# Reshaping an antibody's interface with a DUF2190 protein

The surface covered by the antibody comprised the target's N-terminal strand, a neighbouring pair of strands with the loop between them, and one side of a helix. It mixed exposed hydrophobic side chains with scattered charges. The target was a DUF2190 family protein from an Alphaproteobacteria bacterium, possibly just one domain of it.

Target sequence: MAYQLNLFPANTSLADIAQFASNKLAVSGNLLCAFGIKSDSGQPVNWMAFETGAAAGNEVRFVPTGDAAPDGFTKIGAGEFAIDGATVFLTAFYK

Starting antibody Fv: VH: QVQLVQSGAEVKKPGASVKVSCETSGYTFENSIISWVRQAPGHGLEWMGWIFVERDLTNYAQKLQGRVTMTTDTSTSTAYMELRSLRSDDTAVYYCARLNLDTIALEYWGQGTLVTVSS VL: DIQMTQSPSSVSASVGDRVTITCRASQGISNRLAWFQHKPGKAPKLLIYAASSLQSGVPSRFSGSGSGTDFTLTISSLQPEDFATYYCQQNYDNLGTFGQGTRLEIK

Binder residues carry H: for the heavy chain or L: for the light chain, numbered sequentially along each, and residues without a prefix belong to the target. Every structure and every effect described here came from computational prediction, not from measurement. Each mutant was built on the best design so far and compared with it.

## The rim of the interface

The first mutant combined H:Leu57Ile, H:Tyr108Thr and L:Tyr92Thr, and predicted binding held about steady. H:Ile57 kept the packing on Trp47 and exchanged Leu32 for Tyr3, while H:Thr108 gave up only a glancing contact with Asp40. L:Thr92 lost the tyrosine's packing on Phe20 and its backbone hydrogen bond to Asn6, so these were apparently dispensable here or offset by another swap. The starting design stayed in place.

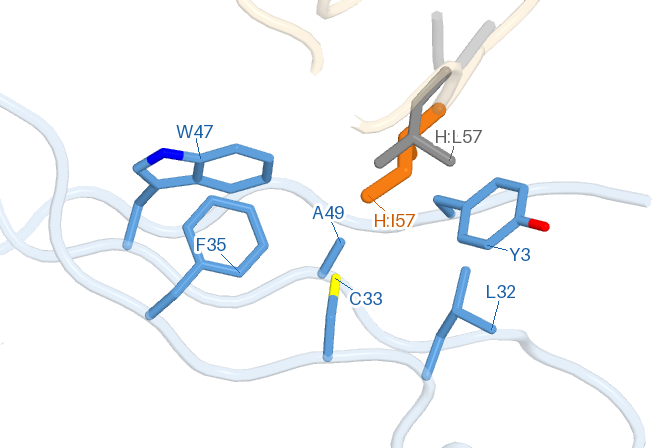
H:Leu57Ile near Tyr3, Leu32 and Trp47, with the old side chain gray, the new one orange and target residues blue. The close-ups each come from a single predicted structure, whose polar contacts are dashed; the text goes by what most predictions agree on, which may be fewer bonds.

For the mutant with H:Arg98Ser and H:Asp102Leu, predicted affinity fell. In the starting design, H:Arg98 formed a salt bridge with Asp40, and H:Asp102 hydrogen-bonded to Ser39 and Ser41. Serine lacks the charge and leucine's side chain cannot hydrogen-bond, a probably poor match for this polar loop, although the mutant could not be placed reliably on the target.

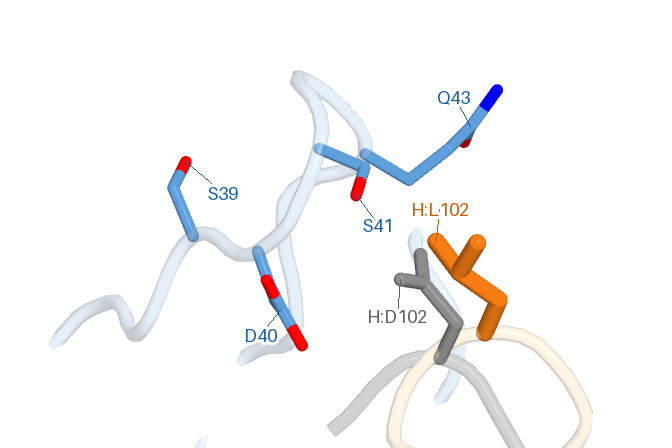
H:Asp102Leu beside Ser39, Asp40, Ser41 and Gln43.

Modelled engagement of the target waned with H:Arg55Ile and L:Asp93Lys. H:Arg55 had lain against Trp47, and L:Asp93 had paired with Lys24 on the helix. A lysine facing another lysine could turn attraction into repulsion, but the complex was too uncertain to show which swap mattered.

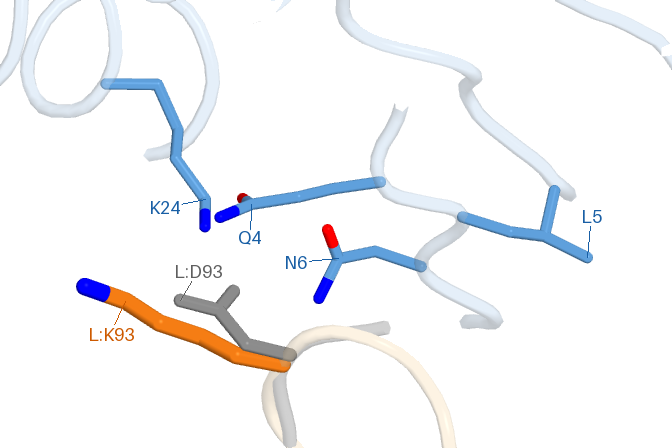
L:Asp93Lys with Gln4, Leu5, Asn6 and Lys24.

## Around Lys38 and Leu7

The pairing of H:Asn31Asp and H:Asn100His was worth a look, because it greatly improved predicted binding. H:Asn31 had only grazed Lys38, whereas the similarly sized but negative aspartate formed a salt bridge with it. H:His100 merely brushed Asp40.

The surroundings shifted too. H:Glu54 gained its own salt bridge to Lys38, and H:Leu101 packed on that lysine and made a backbone hydrogen bond to Asp40, while H:Phe52 left Ile37 and H:Leu57 left Leu32 and Trp47. Surrounding the lysine with acids was the likeliest benefit, though neither swap was tested alone. Both were carried forward.

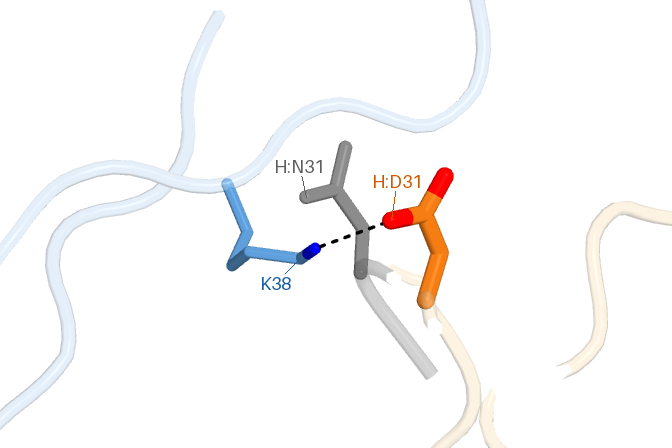
H:Asn31Asp next to Lys38.

Next came H:Leu99Gln with L:Tyr92Phe, and binding dropped sharply, per the model. H:Leu99 had packed on Leu7, and L:Tyr92 on Phe20. Phenylalanine removes only a hydroxyl, while glutamine brings a polar amide to a hydrophobic contact, making it the more plausible culprit. No dependable structure emerged to check this.

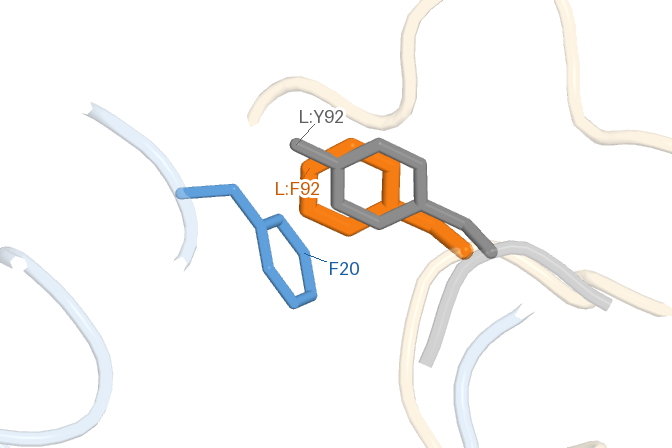
L:Tyr92Phe beside Phe20.

For the mutant carrying H:Asp31Asn and H:Glu54Pro, computed affinity fell far below that of the best design so far. Both salt bridges to Lys38 vanished: the asparagine only skimmed Ile37 and Lys38, and the proline made no lasting contact. Earlier packing on Ile37 and Leu32 returned, but H:Leu101 no longer rested on Lys38 or Asp40. This supported the value of the acids, although proline may also have strained its loop.

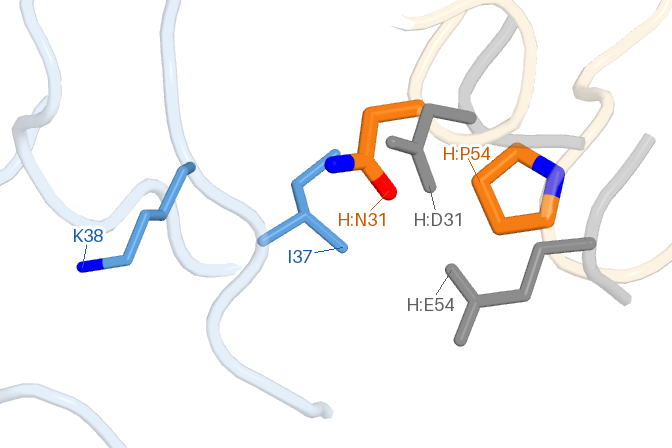
H:Asp31Asn and H:Glu54Pro near Ile37 and Lys38.

## The N-terminal strand and Trp47

Predicted engagement weakened greatly with H:Ile104Ser and L:Asn94Tyr. H:Ile104 had covered a hydrophobic patch formed by Leu7, Pro9 and Val45, while L:Asn94 had packed on Gln4 and hydrogen-bonded to the backbone of Leu5. Serine may have been too small and polar for the first role and tyrosine too bulky for the second, but the mutant's position remained uncertain.

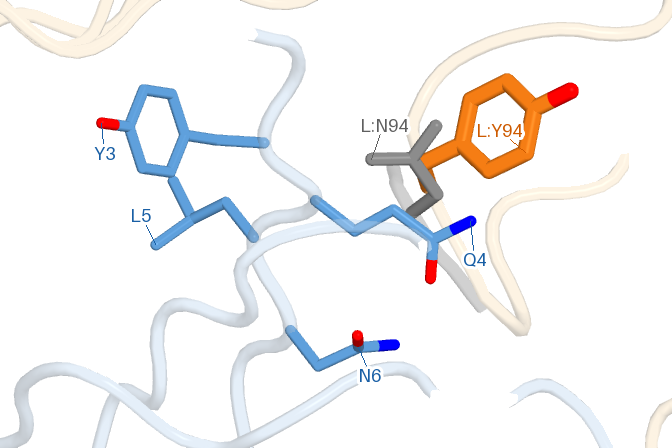
L:Asn94Tyr along the strand from Tyr3 to Asn6.

The combination of H:Arg55Lys, H:Thr58Met and L:Asp93Trp merited attention because it impaired predicted binding. H:Lys55 still packed on Trp47, and H:Met58 remained peripheral. L:Trp93 leaned on Lys24 but could not replace the salt bridge, and H:Ile104 lost touch with Val45. Packing seemed a poor substitute for charge pairing at Lys24.

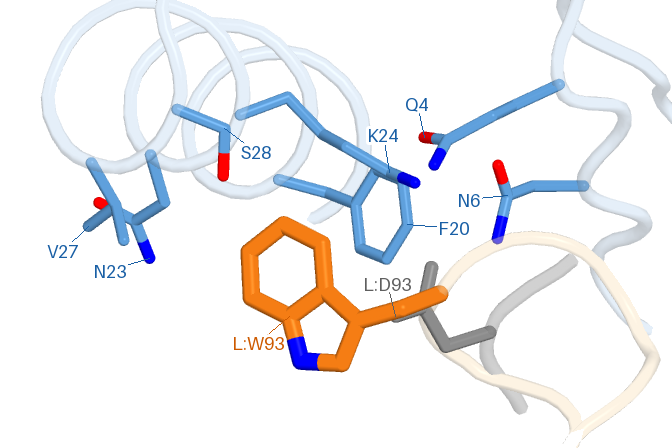
L:Asp93Trp amid Gln4, Asn6, Phe20 and Lys24.

With H:Phe52Trp and L:Tyr92Gly, binding dropped in the model. The larger ring at H:52 reached the same Leu5, Lys38 and Trp47 as before, while H:Ile33 lost its packing on Leu7. L:Gly92 gave up Phe20 and the hydrogen bond to Asn6. The earlier threonine mutant had lost those too without an overall penalty, so crowding by tryptophan or glycine's flexibility may have mattered more.

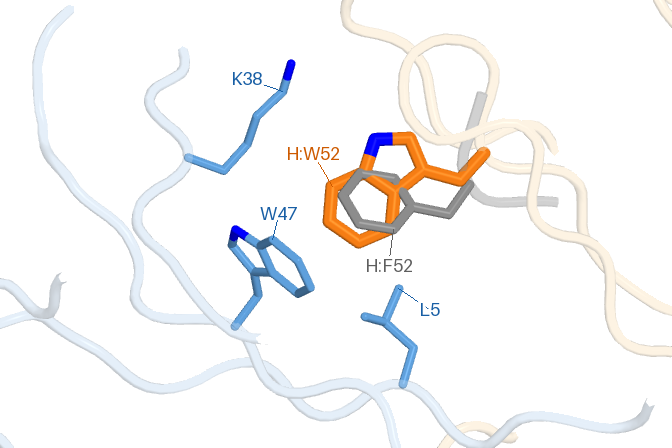
H:Phe52Trp among Leu5, Lys38 and Trp47.

For the H:Phe52Tyr and H:Glu54Leu mutant, predicted affinity fell steeply, and no trustworthy binding arrangement was found. Leucine could not keep the glutamate's salt bridge to Lys38. Tyrosine also added a hydroxyl to a ring nestled among Leu5, Lys38 and Trp47, where it may have lacked room or a partner.

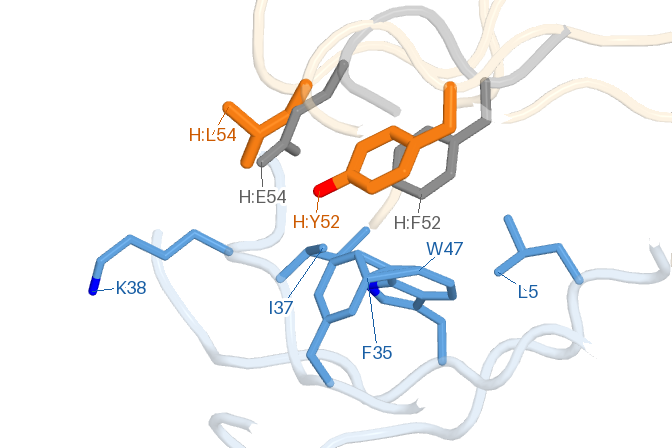
H:Phe52Tyr and H:Glu54Leu with Leu5, Ile37, Lys38 and Trp47.

Computed engagement waned severely with H:Glu54Phe and H:Leu57Val. Again the acid facing Lys38 was removed, and the leucine that packed on Tyr3 was shortened. The complex was unreliable, but proline, leucine and phenylalanine at H:54 had now all accompanied large losses, suggesting that the charge mattered.

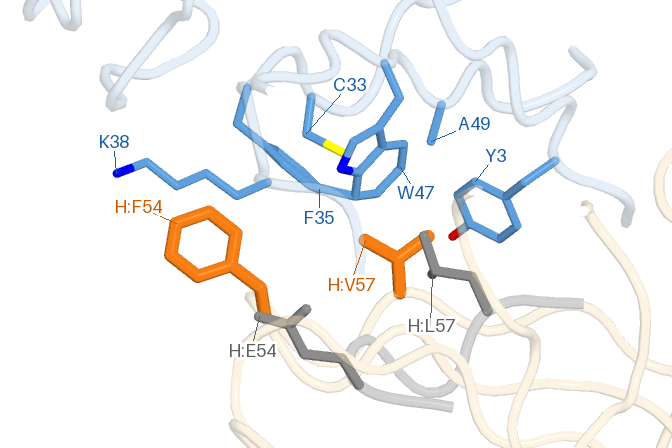
H:Leu57Val and H:Glu54Phe near Tyr3, Lys38 and Trp47.

H:Phe52Leu with H:Ile104Val was instructive, because it greatly impaired predicted binding. Both swaps preserved hydrophobic character but removed bulk, one against Leu5, Lys38 and Trp47, the other against Leu7, Pro9 and Val45. These sites may need close filling as well as suitable chemistry, though the model could not settle on a bound structure.

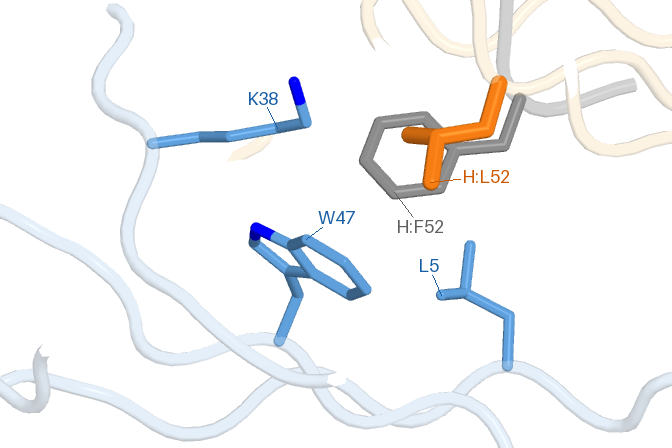
H:Phe52Leu with Leu5, Lys38 and Trp47.

## The Asp40 loop and its hydrophobic neighbours

Another mutant brought together H:Leu101Ala, L:Tyr92Leu and L:Asp93Ser, and binding dropped heavily, per the model. Alanine kept the backbone hydrogen bond to Asp40 but no longer reached Ser39 or Val45. L:Leu92 preserved the tyrosine's contacts, whereas L:Ser93 lost the salt bridge to Lys24. Lys38 also lost its salt bridges to H:Asp31 and H:Glu54 and sat near the like-charged H:Arg98. A substantial side chain at H:101 may have helped hold that lysine toward the acids.

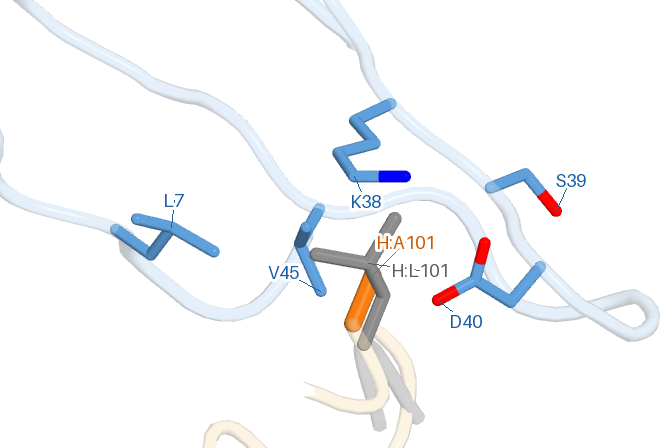
H:Leu101Ala with Leu7, Lys38, Ser39, Asp40 and Val45.

For the mutant with H:Thr58Ser, H:His100Lys and H:Leu101Trp, predicted affinity rose far above that of the best design so far. Tryptophan kept the leucine's contacts with Lys38, Ser39, Asp40 and Val45 and extended to Leu7, which H:Ile33 no longer touched. H:Asp102 gained hydrogen bonds to the backbone of Asp40 and Ser41, despite approaching the negative charge of Asp40.

H:Ser58 and H:Lys100 touched the target as lightly as their predecessors. The broad ring was therefore the most visible explanation, though the lysine might have attracted Asp40 from a distance. All three swaps were carried forward.

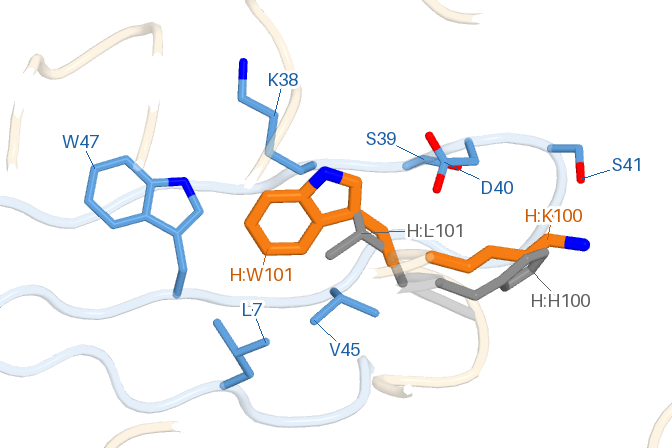
H:Leu101Trp and H:His100Lys near Leu7, Lys38, Asp40 and Val45.

Modelled engagement waned sharply with H:Asp31Gly and H:Ile104His. Glycine abandoned the packing and salt bridge with Lys38. Histidine still reached Leu7 and Val45 but traded Pro9 for Phe8, and H:Asp102 lost its hydrogen bond to Asp40. Both the missing charge and a polar ring on a hydrophobic patch could have contributed.

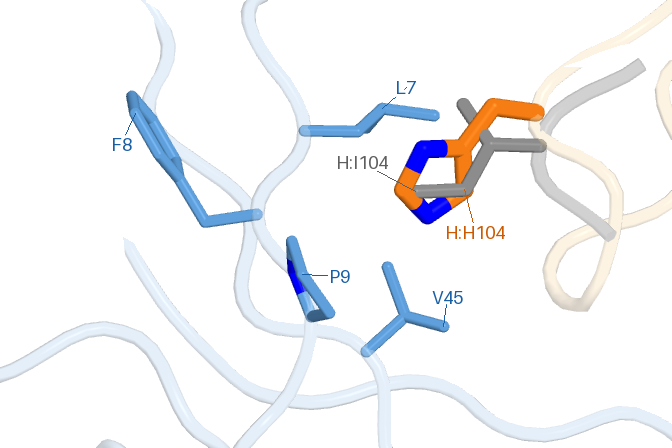
H:Ile104His against Leu7, Phe8, Pro9 and Val45.

H:Trp101Tyr with L:Arg32Gln was worth a look, because it improved predicted binding. Tyrosine kept the tryptophan's contacts except Val45. Glutamine preserved the arginine's hydrogen bond to the Leu7 backbone and added packing on Pro9, so a neutral side chain could evidently fill that role. H:Asp31 gained a backbone hydrogen bond to Lys38 and H:Ile104 reached Phe8, while H:Asp102 and L:Asp93 lost hydrogen bonds. A closer fit around Phe8 and Pro9 may have outweighed those losses, and both swaps were kept.

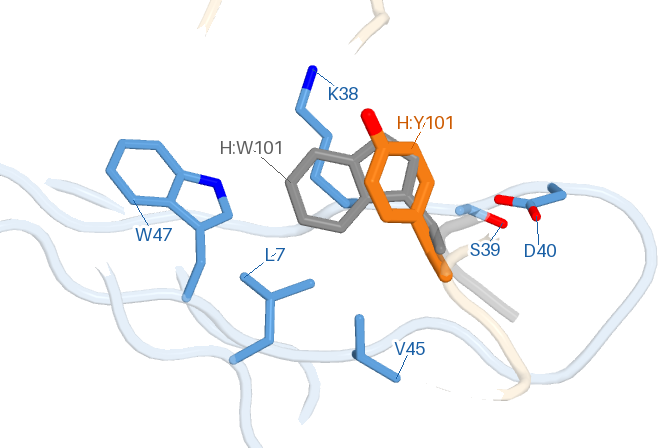
H:Trp101Tyr with Leu7, Lys38, Ser39, Asp40 and Val45.

## The packing around Leu5

With H:Ile33Gln and H:Tyr101Trp, binding dropped greatly in the model. Tryptophan regained Val45, but glutamine only grazed Leu5, where isoleucine had packed. H:Trp50 and H:Asn59 also lost their packing on Tyr3, and H:Asp31 its backbone hydrogen bond to Lys38. Since tryptophan had served well in an earlier design, the polar residue at H:33 was the likelier cause.

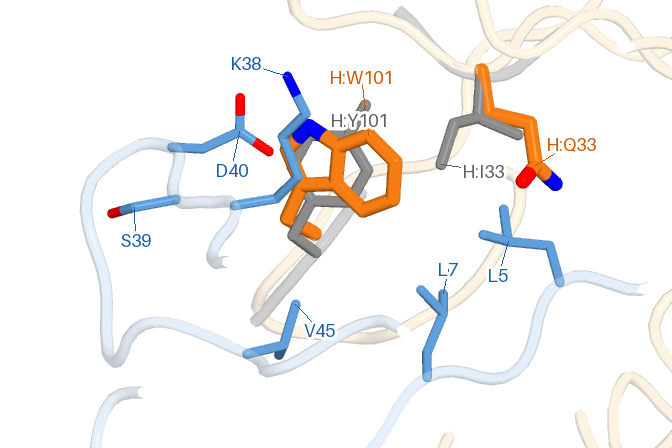
H:Tyr101Trp and H:Ile33Gln near Leu5, Leu7, Lys38 and Val45.

For the H:Phe52Trp and L:Tyr92Phe mutant, predicted affinity fell relative to the best design so far. Tryptophan still met Leu5, Lys38 and Trp47, and phenylalanine retained both Phe20 and the backbone hydrogen bond to Asn6. The contacts did not explain the decline.

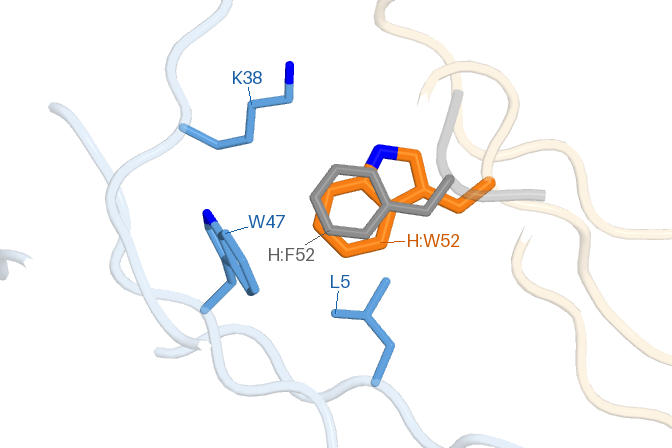
H:Phe52Trp between Leu5, Lys38 and Trp47.

## What the target favored

The best design overall carried H:Asn31Asp, H:Thr58Ser, H:Asn100Lys, H:Leu101Tyr and L:Arg32Gln. It was predicted to bind far better than the starting antibody, with a confidently modelled interface.

Final antibody Fv: VH: QVQLVQSGAEVKKPGASVKVSCETSGYTFEDSIISWVRQAPGHGLEWMGWIFVERDLSNYAQKLQGRVTMTTDTSTSTAYMELRSLRSDDTAVYYCARLKYDTIALEYWGQGTLVTVSS VL: DIQMTQSPSSVSASVGDRVTITCRASQGISNQLAWFQHKPGKAPKLLIYAASSLQSGVPSRFSGSGSGTDFTLTISSLQPEDFATYYCQQNYDNLGTFGQGTRLEIK

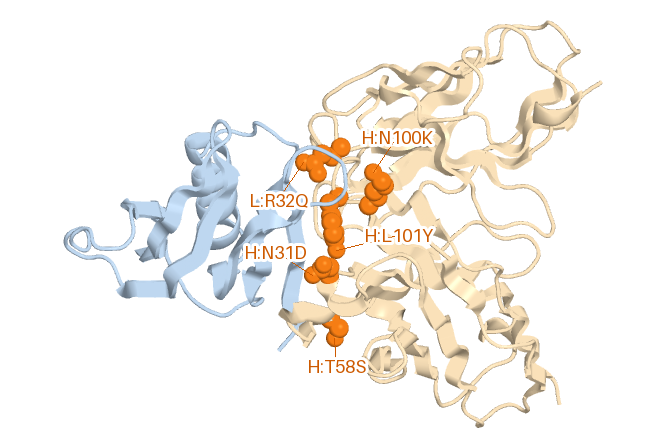
The final complex, with the target pale blue, the binder pale orange and side chains that differ from the start shown as orange spheres.

The predictions favored acids facing the target's lysines: H:Asp31 and H:Glu54 at Lys38, and L:Asp93 at Lys24. They also favored well-fitted hydrophobic cover, with H:Ile33 and H:Phe52 on Leu5, H:Leu99 on Leu7, and H:Ile104 across Leu7, Phe8, Pro9 and Val45. A large aromatic at H:101 suited the span from Leu7 to the Asp40 loop. The N-terminal strand's backbone offered hydrogen bonds to neutral amides at H:Asn59, L:Gln32 and L:Asn94.

Because swaps always came in groups, the role of any single position remained an inference. Taken together, the predictions argued against removing the acids, putting polar side chains on the hydrophobic patch, shrinking H:101 to alanine, or replacing H:Phe52 or H:Ile104, even with close chemical relatives.